# Designing a nanobody against an AsnC family regulator

The target is an AsnC family transcriptional regulator from Alphaproteobacteria.

Target sequence: MRCVFINIRCKPGQSYRVAEAIALREIHSELYSTSGPFDLLLKLYIPEGEDIGKFINDNLLDIDGIERTETTLTFKAF

Starting nanobody, numbered sequentially along its chain: QVQLVESGGGLVQAGGSLRLSCAASGRTDSTYAMGWFRQAPGKEREFVAAISRSGRYTYYADSVKGRFTISRDNAKNTVYLQMNSLKPEDTAVYYCAASEGGFYYISRSEFYAYWGQGTQVTVSS

Here is the predicted structure of the unmutated complex.
């Protein structure tokens, strides 16, 4: 299993609507609203060898209100 | 840490019913996606059913679809597997498992971080 963080920037006024859509799909391990250049932080667990880009495209990017995402792969938890 | 304890196994005649329970304890301030797996002697562990964190989504192996029903009671931190129309082929040790992830890849045993010790189900002909 690999832990992946996704920062999500939403269209103005749409972050809580996007968060609700993500939560209803139950795809997240954790989901937070955040300060700074992004609106939401999404934590996922994805099996080794899976296409992370395809997972994001199929499960996240069809939600109205997302402007862009930035994915952070992790290598080791301390 | 989450500890999982299965119960409700036993001996039953073909065509009969059993209800398995999986009680979660320890770190229960989080709700988990949950799965049932089974392993017959000399066979690989196989997926049976899974339920999402909220209980909104369920998924079944083709071999049990229509006969088994997974459900949960989050107030009790307990997941159930109602097994109807049991067949001798359902004879196995049944394991409950919990995942820290979302409701995807739920048929893969490596997706689950926590496992119970199992409960025996025996279906006589």

All structures and binding outcomes here are in silico predictions, not measurements.

## The target's Glu26 loop and its surroundings

The first step makes the change Arg53→Phe in the binder's CDR2. Arg53 hydrogen bonds through its backbone to target Glu26, and through its side chain to the backbone of target His28. The variant underperforms the starting design in silico and is dropped. Phenylalanine keeps the Glu26 bond, but its ring has no donor for His28, a likely cause of the decline. Binder Tyr104 also loses a hydrogen bond to the backbone of target Ile27.

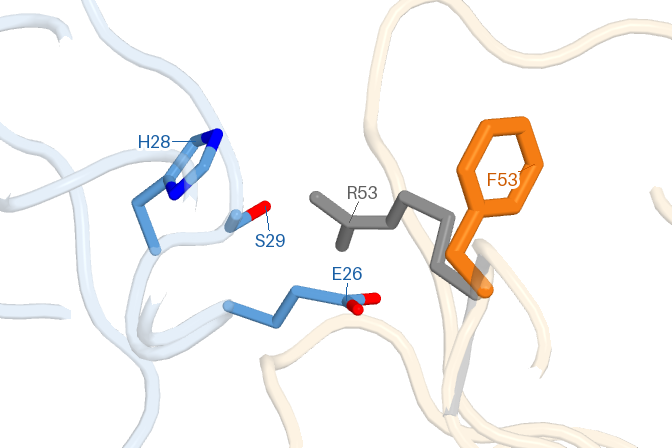
Arg53→Phe beside target Glu26, His28 and Ser29, with the old side chain in gray, the new one in orange and target residues in blue. Each close-up shows one of several predicted models, with close polar atoms joined by dashes; some don't hold up in repeat predictions, and the text doesn't count them.

Next comes Tyr104→Thr in CDR3. The tyrosine rests against target Ile27 and Phe55 and hydrogen bonds to the backbones of Ile27 and Tyr45. Predicted binding is stronger, and this becomes the best design so far. Threonine gives up the hydrogen bonds but still touches Ile27 and Phe55. A compact, branched side chain may fit this hydrophobic patch more easily than a large ring.

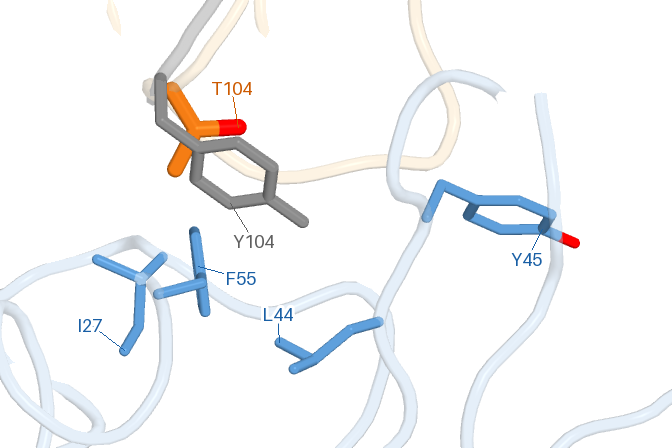
Tyr104→Thr with target Ile27, Leu44, Tyr45 and Phe55.

With Thr104 in place, the neighboring binder position takes Phe103→Thr. Phe103 shares a backbone-to-backbone hydrogen bond with target Glu26. The modelled interaction gets much weaker, and phenylalanine stays. The variant cannot be placed reliably on the target, so its contacts are unknown. Possibly the ring helps hold CDR3 in shape.

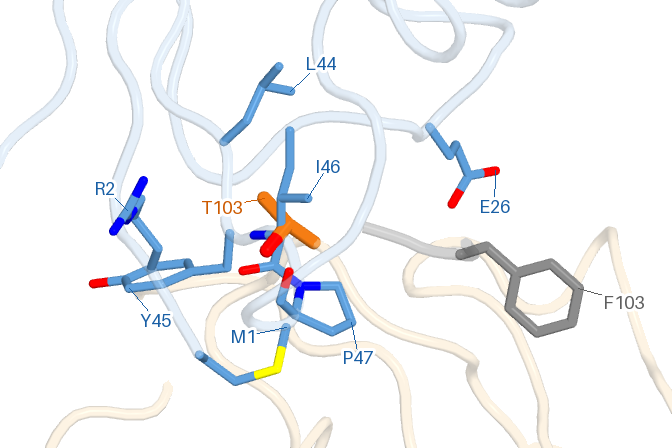
Phe103→Thr laid onto the earlier design's pose, near target Met1, Glu26, Tyr45 and Pro47.

Gly102→Met adds a long side chain where the binder only grazes target Glu26, Ile27, His28 and Ser29. The change is computed to be strongly unfavorable and is discarded. Again no trustworthy arrangement of the complex emerges. Glycine may permit a backbone turn or close approach that larger residues disturb.

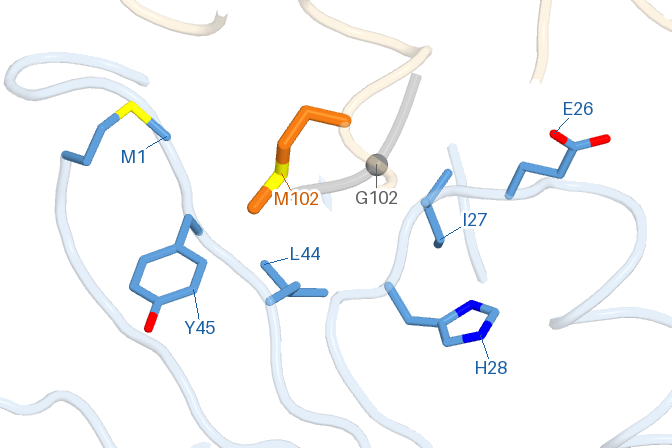
Gly102→Met among target Met1, Glu26, Ile27, His28, Leu44 and Tyr45.

## CDR3 against target Glu50, Phe55 and Ser29

Farther along CDR3, the change is Arg108→Tyr. The arginine lies against target Pro47 and forms a salt bridge with Glu50. Predicted binding is weaker, so Arg108 remains. Tyrosine preserves the Pro47 contact but is neutral, which suggests that pairing with the negative charge of Glu50 is worth keeping.

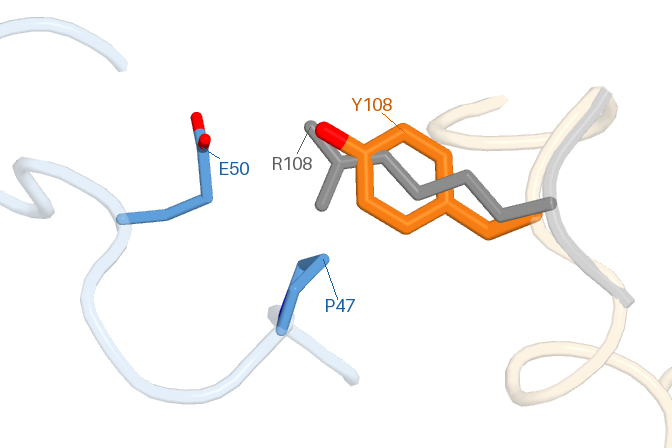
Arg108→Tyr next to target Pro47 and Glu50.

Thr104→Asn replaces the binder threonine that touches target Ile27 and Phe55. This variant underperforms the best design so far in silico and is set aside. Asparagine retains only Phe55, and binder Arg56 loses a hydrogen bond to the backbone of target Leu24. A polar amide probably suits these nonpolar partners less well than threonine's methyl group does.

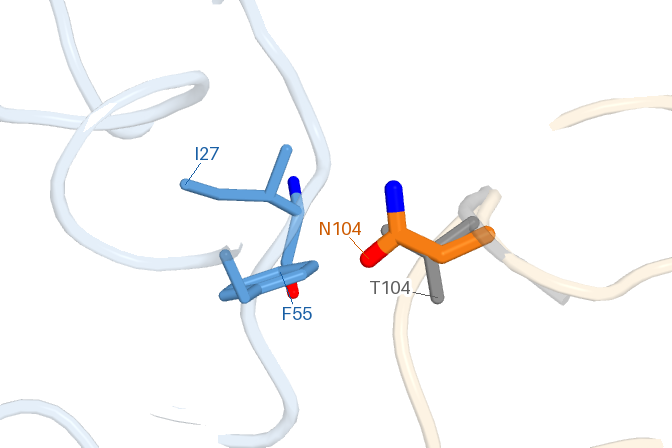
Thr104→Asn facing target Ile27 and Phe55.

The following step, Glu100→Thr, alters a binder residue whose backbone hydrogen bonds to target Ser29. It is predicted to diminish binding sharply, and glutamate is retained. Threonine makes the same backbone bond, so the contacts do not explain the result. Glutamate's charge or its influence on the loop's shape could be involved.

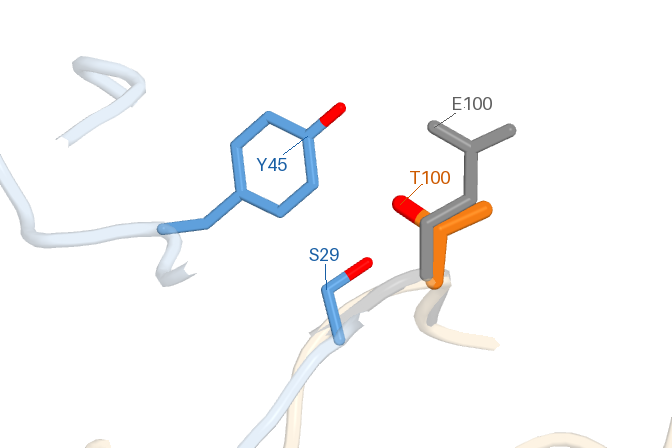
Glu100→Thr alongside target Ser29 and Tyr45.

## CDR2 around target Glu26 and His28

Arg53→Gly removes the binder side chain that reaches the backbone of target His28, at a position whose own backbone bonds to Glu26. The modelled interaction gets weaker, and the change is not kept. As with phenylalanine, the Glu26 bond survives and the His28 bond disappears. When a bulky residue and a tiny one share a result, the missing donor is a likelier cause than size.

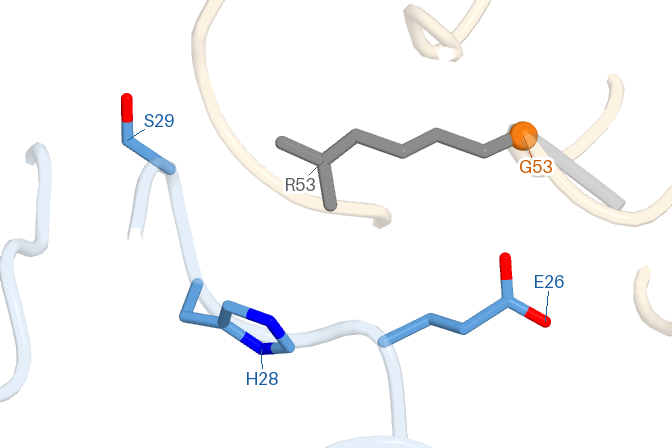
Arg53→Gly with target Glu26, His28 and Ser29.

One position along the binder is Ser54→Gly. The serine hydrogen bonds to target Glu26 through both its backbone and its hydroxyl. Predicted binding is far weaker, so serine stays. Glycine keeps only the backbone bond. Binder Ser52 now presses against Glu26, while binder Arg56 loses its salt bridge to Glu26 and its bond to the Leu24 backbone. The hydroxyl probably matters because a carboxylate at an interface needs donors to replace the water it sheds.

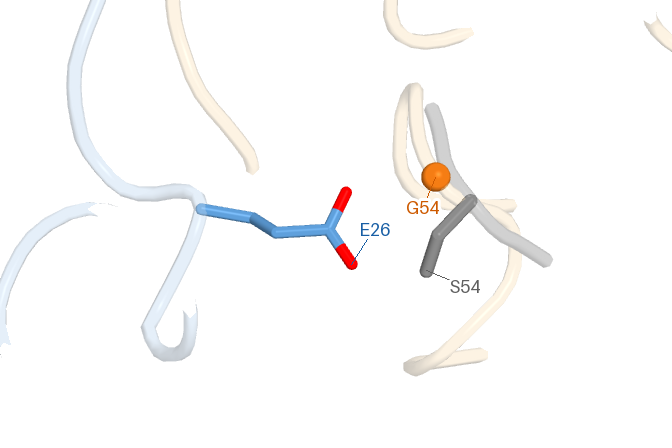
Ser54→Gly beside target Glu26.

## CDR3 near the target's N terminus and the Tyr45 strand

Phe111→Thr exchanges a binder ring that leans on target Met1 for a small polar side chain. The change is predicted to boost binding, and the best design so far now carries both Thr104 and Thr111. The new threonine hardly reaches Met1, and binder Arg56 loses its links to target Leu24 and Glu26. These losses do not account for the gain. They do suggest that the Arg56 contacts are dispensable, which points back to the hydroxyl in the previous step.

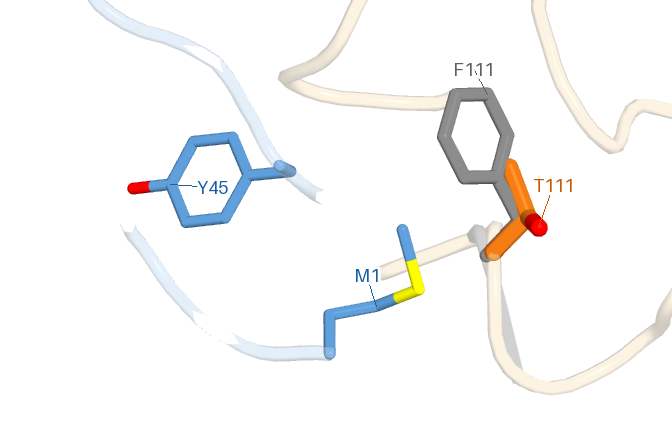
Phe111→Thr near target Met1 and Tyr45.

On this background, Gly102→Gln revisits the binder glycine that skims target residues Glu26 through Ser29. The variant underperforms in silico and is dropped. Glutamine nestles against target Ile27, His28 and Tyr45 and hydrogen bonds to the Tyr45 backbone, while binder Arg108 gains packing against target Glu50. The added contacts leave the decline unexplained. As with methionine, a side chain here may carry a cost in loop geometry.

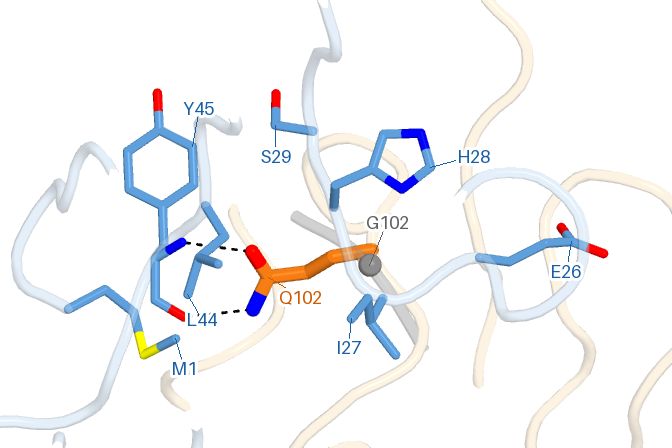
Gly102→Gln among target Met1, Glu26, Ile27, His28, Ser29, Leu44 and Tyr45.

In Tyr105→Arg, the binder trades a ring that spreads over target Ile46, Pro47, Glu50 and Phe55 for a flexible, charged side chain. This is computed to be highly unfavorable, and tyrosine remains. No dependable pose is found, so any explanation is tentative. The largely nonpolar surface probably suits a broad aromatic face, even with the acidic Glu50 nearby.

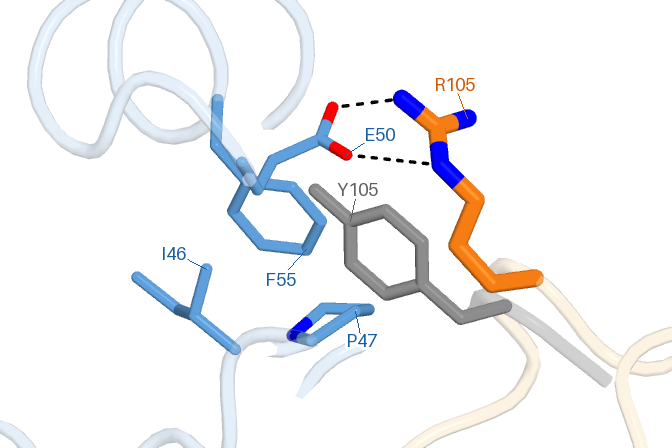
Tyr105→Arg against target Ile46, Pro47, Glu50 and Phe55.

Phe103→Leu puts a different hydrophobic residue where the binder's backbone pairs with that of target Glu26. Predicted binding is much weaker, and the change is discarded. Leucine keeps the backbone bond and adds packing against Glu26, so the contacts offer no explanation. Since threonine also fares poorly, the ring's size or flat shape may matter more than hydrophobicity alone.

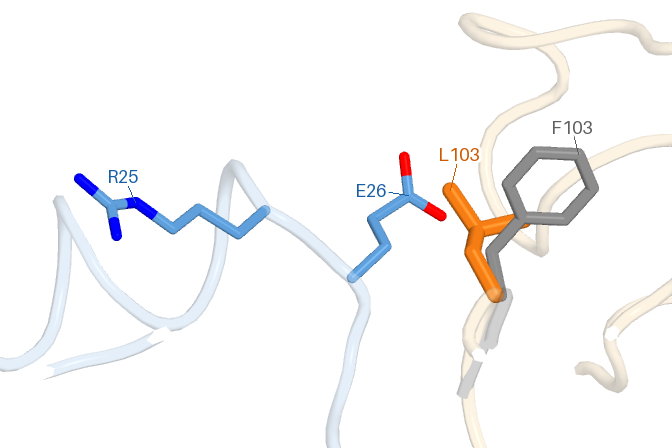
Phe103→Leu beside target Arg25 and Glu26.

## The target's Ile27 and Phe55 patch and its polar flanks

Thr104→Leu places a larger, fully nonpolar side chain where the binder meets target Ile27 and Phe55. The modelled interaction gets weaker, so threonine is kept. Leucine touches both partners, but binder Tyr105 loses its contact with Phe55. Together with tyrosine and asparagine, this suggests a site that suits some nonpolar surface but little bulk.

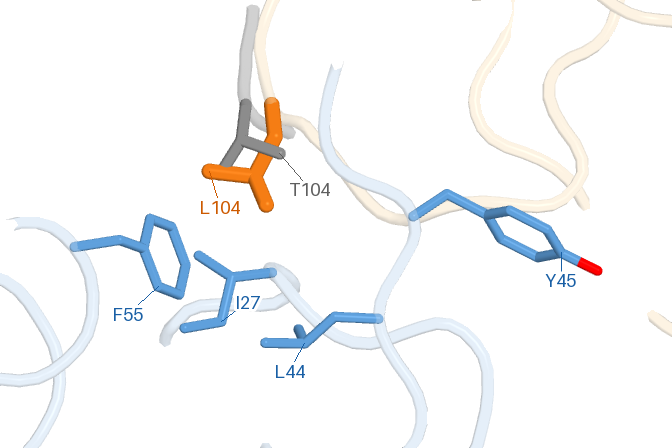
Thr104→Leu with target Ile27, Leu44, Tyr45 and Phe55.

Arg108→Ala shortens the binder side chain that contacts target Pro47 and pairs with Glu50. The change is predicted to diminish binding and is not carried forward. Alanine makes no lasting contact with the target. Both it and tyrosine forfeit the salt bridge, which supports a role for the positive charge.

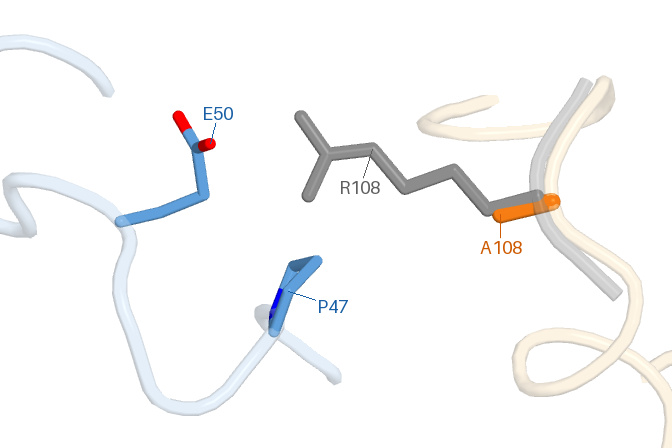
Arg108→Ala next to target Pro47 and Glu50.

Back in CDR2, Arg53→Tyr replaces the arginine that bonds to target Glu26 and the His28 backbone. Compared with the best design so far, predicted binding is weaker, and arginine stays. Only the backbone bond to Glu26 remains. Tyrosine has a donor, but its rigid ring apparently cannot present it to His28 as arginine's flexible chain can.

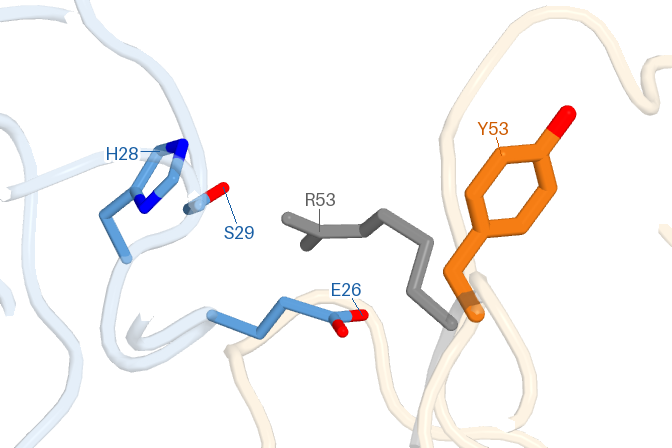
Arg53→Tyr near target Glu26, His28 and Ser29.

## The interface as a whole

The best design overall carries Tyr104→Thr/Phe111→Thr and outperforms the starting nanobody in silico. Its interface is predicted with moderate confidence.

Final sequence: QVQLVESGGGLVQAGGSLRLSCAASGRTDSTYAMGWFRQAPGKEREFVAAISRSGRYTYYADSVKGRFTISRDNAKNTVYLQMNSLKPEDTAVYYCAASEGGFTYISRSETYAYWGQGTQVTVSS

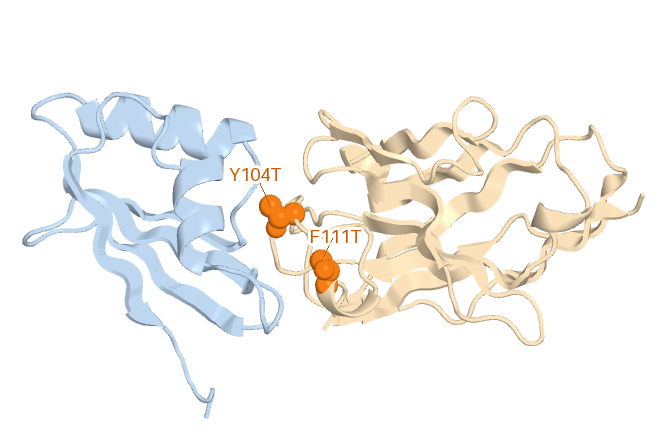
The whole final complex, with the target in pale blue, the binder in pale orange and the side chains of Thr104 and Thr111 as orange spheres.

In CDR2, the predictions favor hydrogen bond donors gathered around the target's Glu26 loop. Binder Ser52 and Ser54 offer hydroxyls to Glu26, Arg53 reaches the His28 backbone, and Tyr57 covers Arg25 and Glu26 while bonding to the Leu24 backbone. The roles of Ser52 and Tyr57 rest on modelled contacts alone, since neither is varied.

In CDR3, they favor an aromatic Tyr105 over target Ile46, Pro47, Glu50 and Phe55, a compact Thr104 against Ile27 and Phe55, and a positive Arg108 opposite Glu50. They also favor keeping the binder's acidic Glu100, flexible Gly102 and aromatic Phe103, although contacts reveal little about why. At binder position 111, near target Met1, a small threonine is preferred to phenylalanine.

For stronger predicted binding, avoid removing the donors at binder positions 53 and 54, the rings at 103 and 105, or the charges at 100 and 108. Avoid long side chains at 102, and bulk or an amide at 104. Added contacts alone are a poor guide on this surface, since both changes computed to be favorable make a side chain smaller and give up contacts.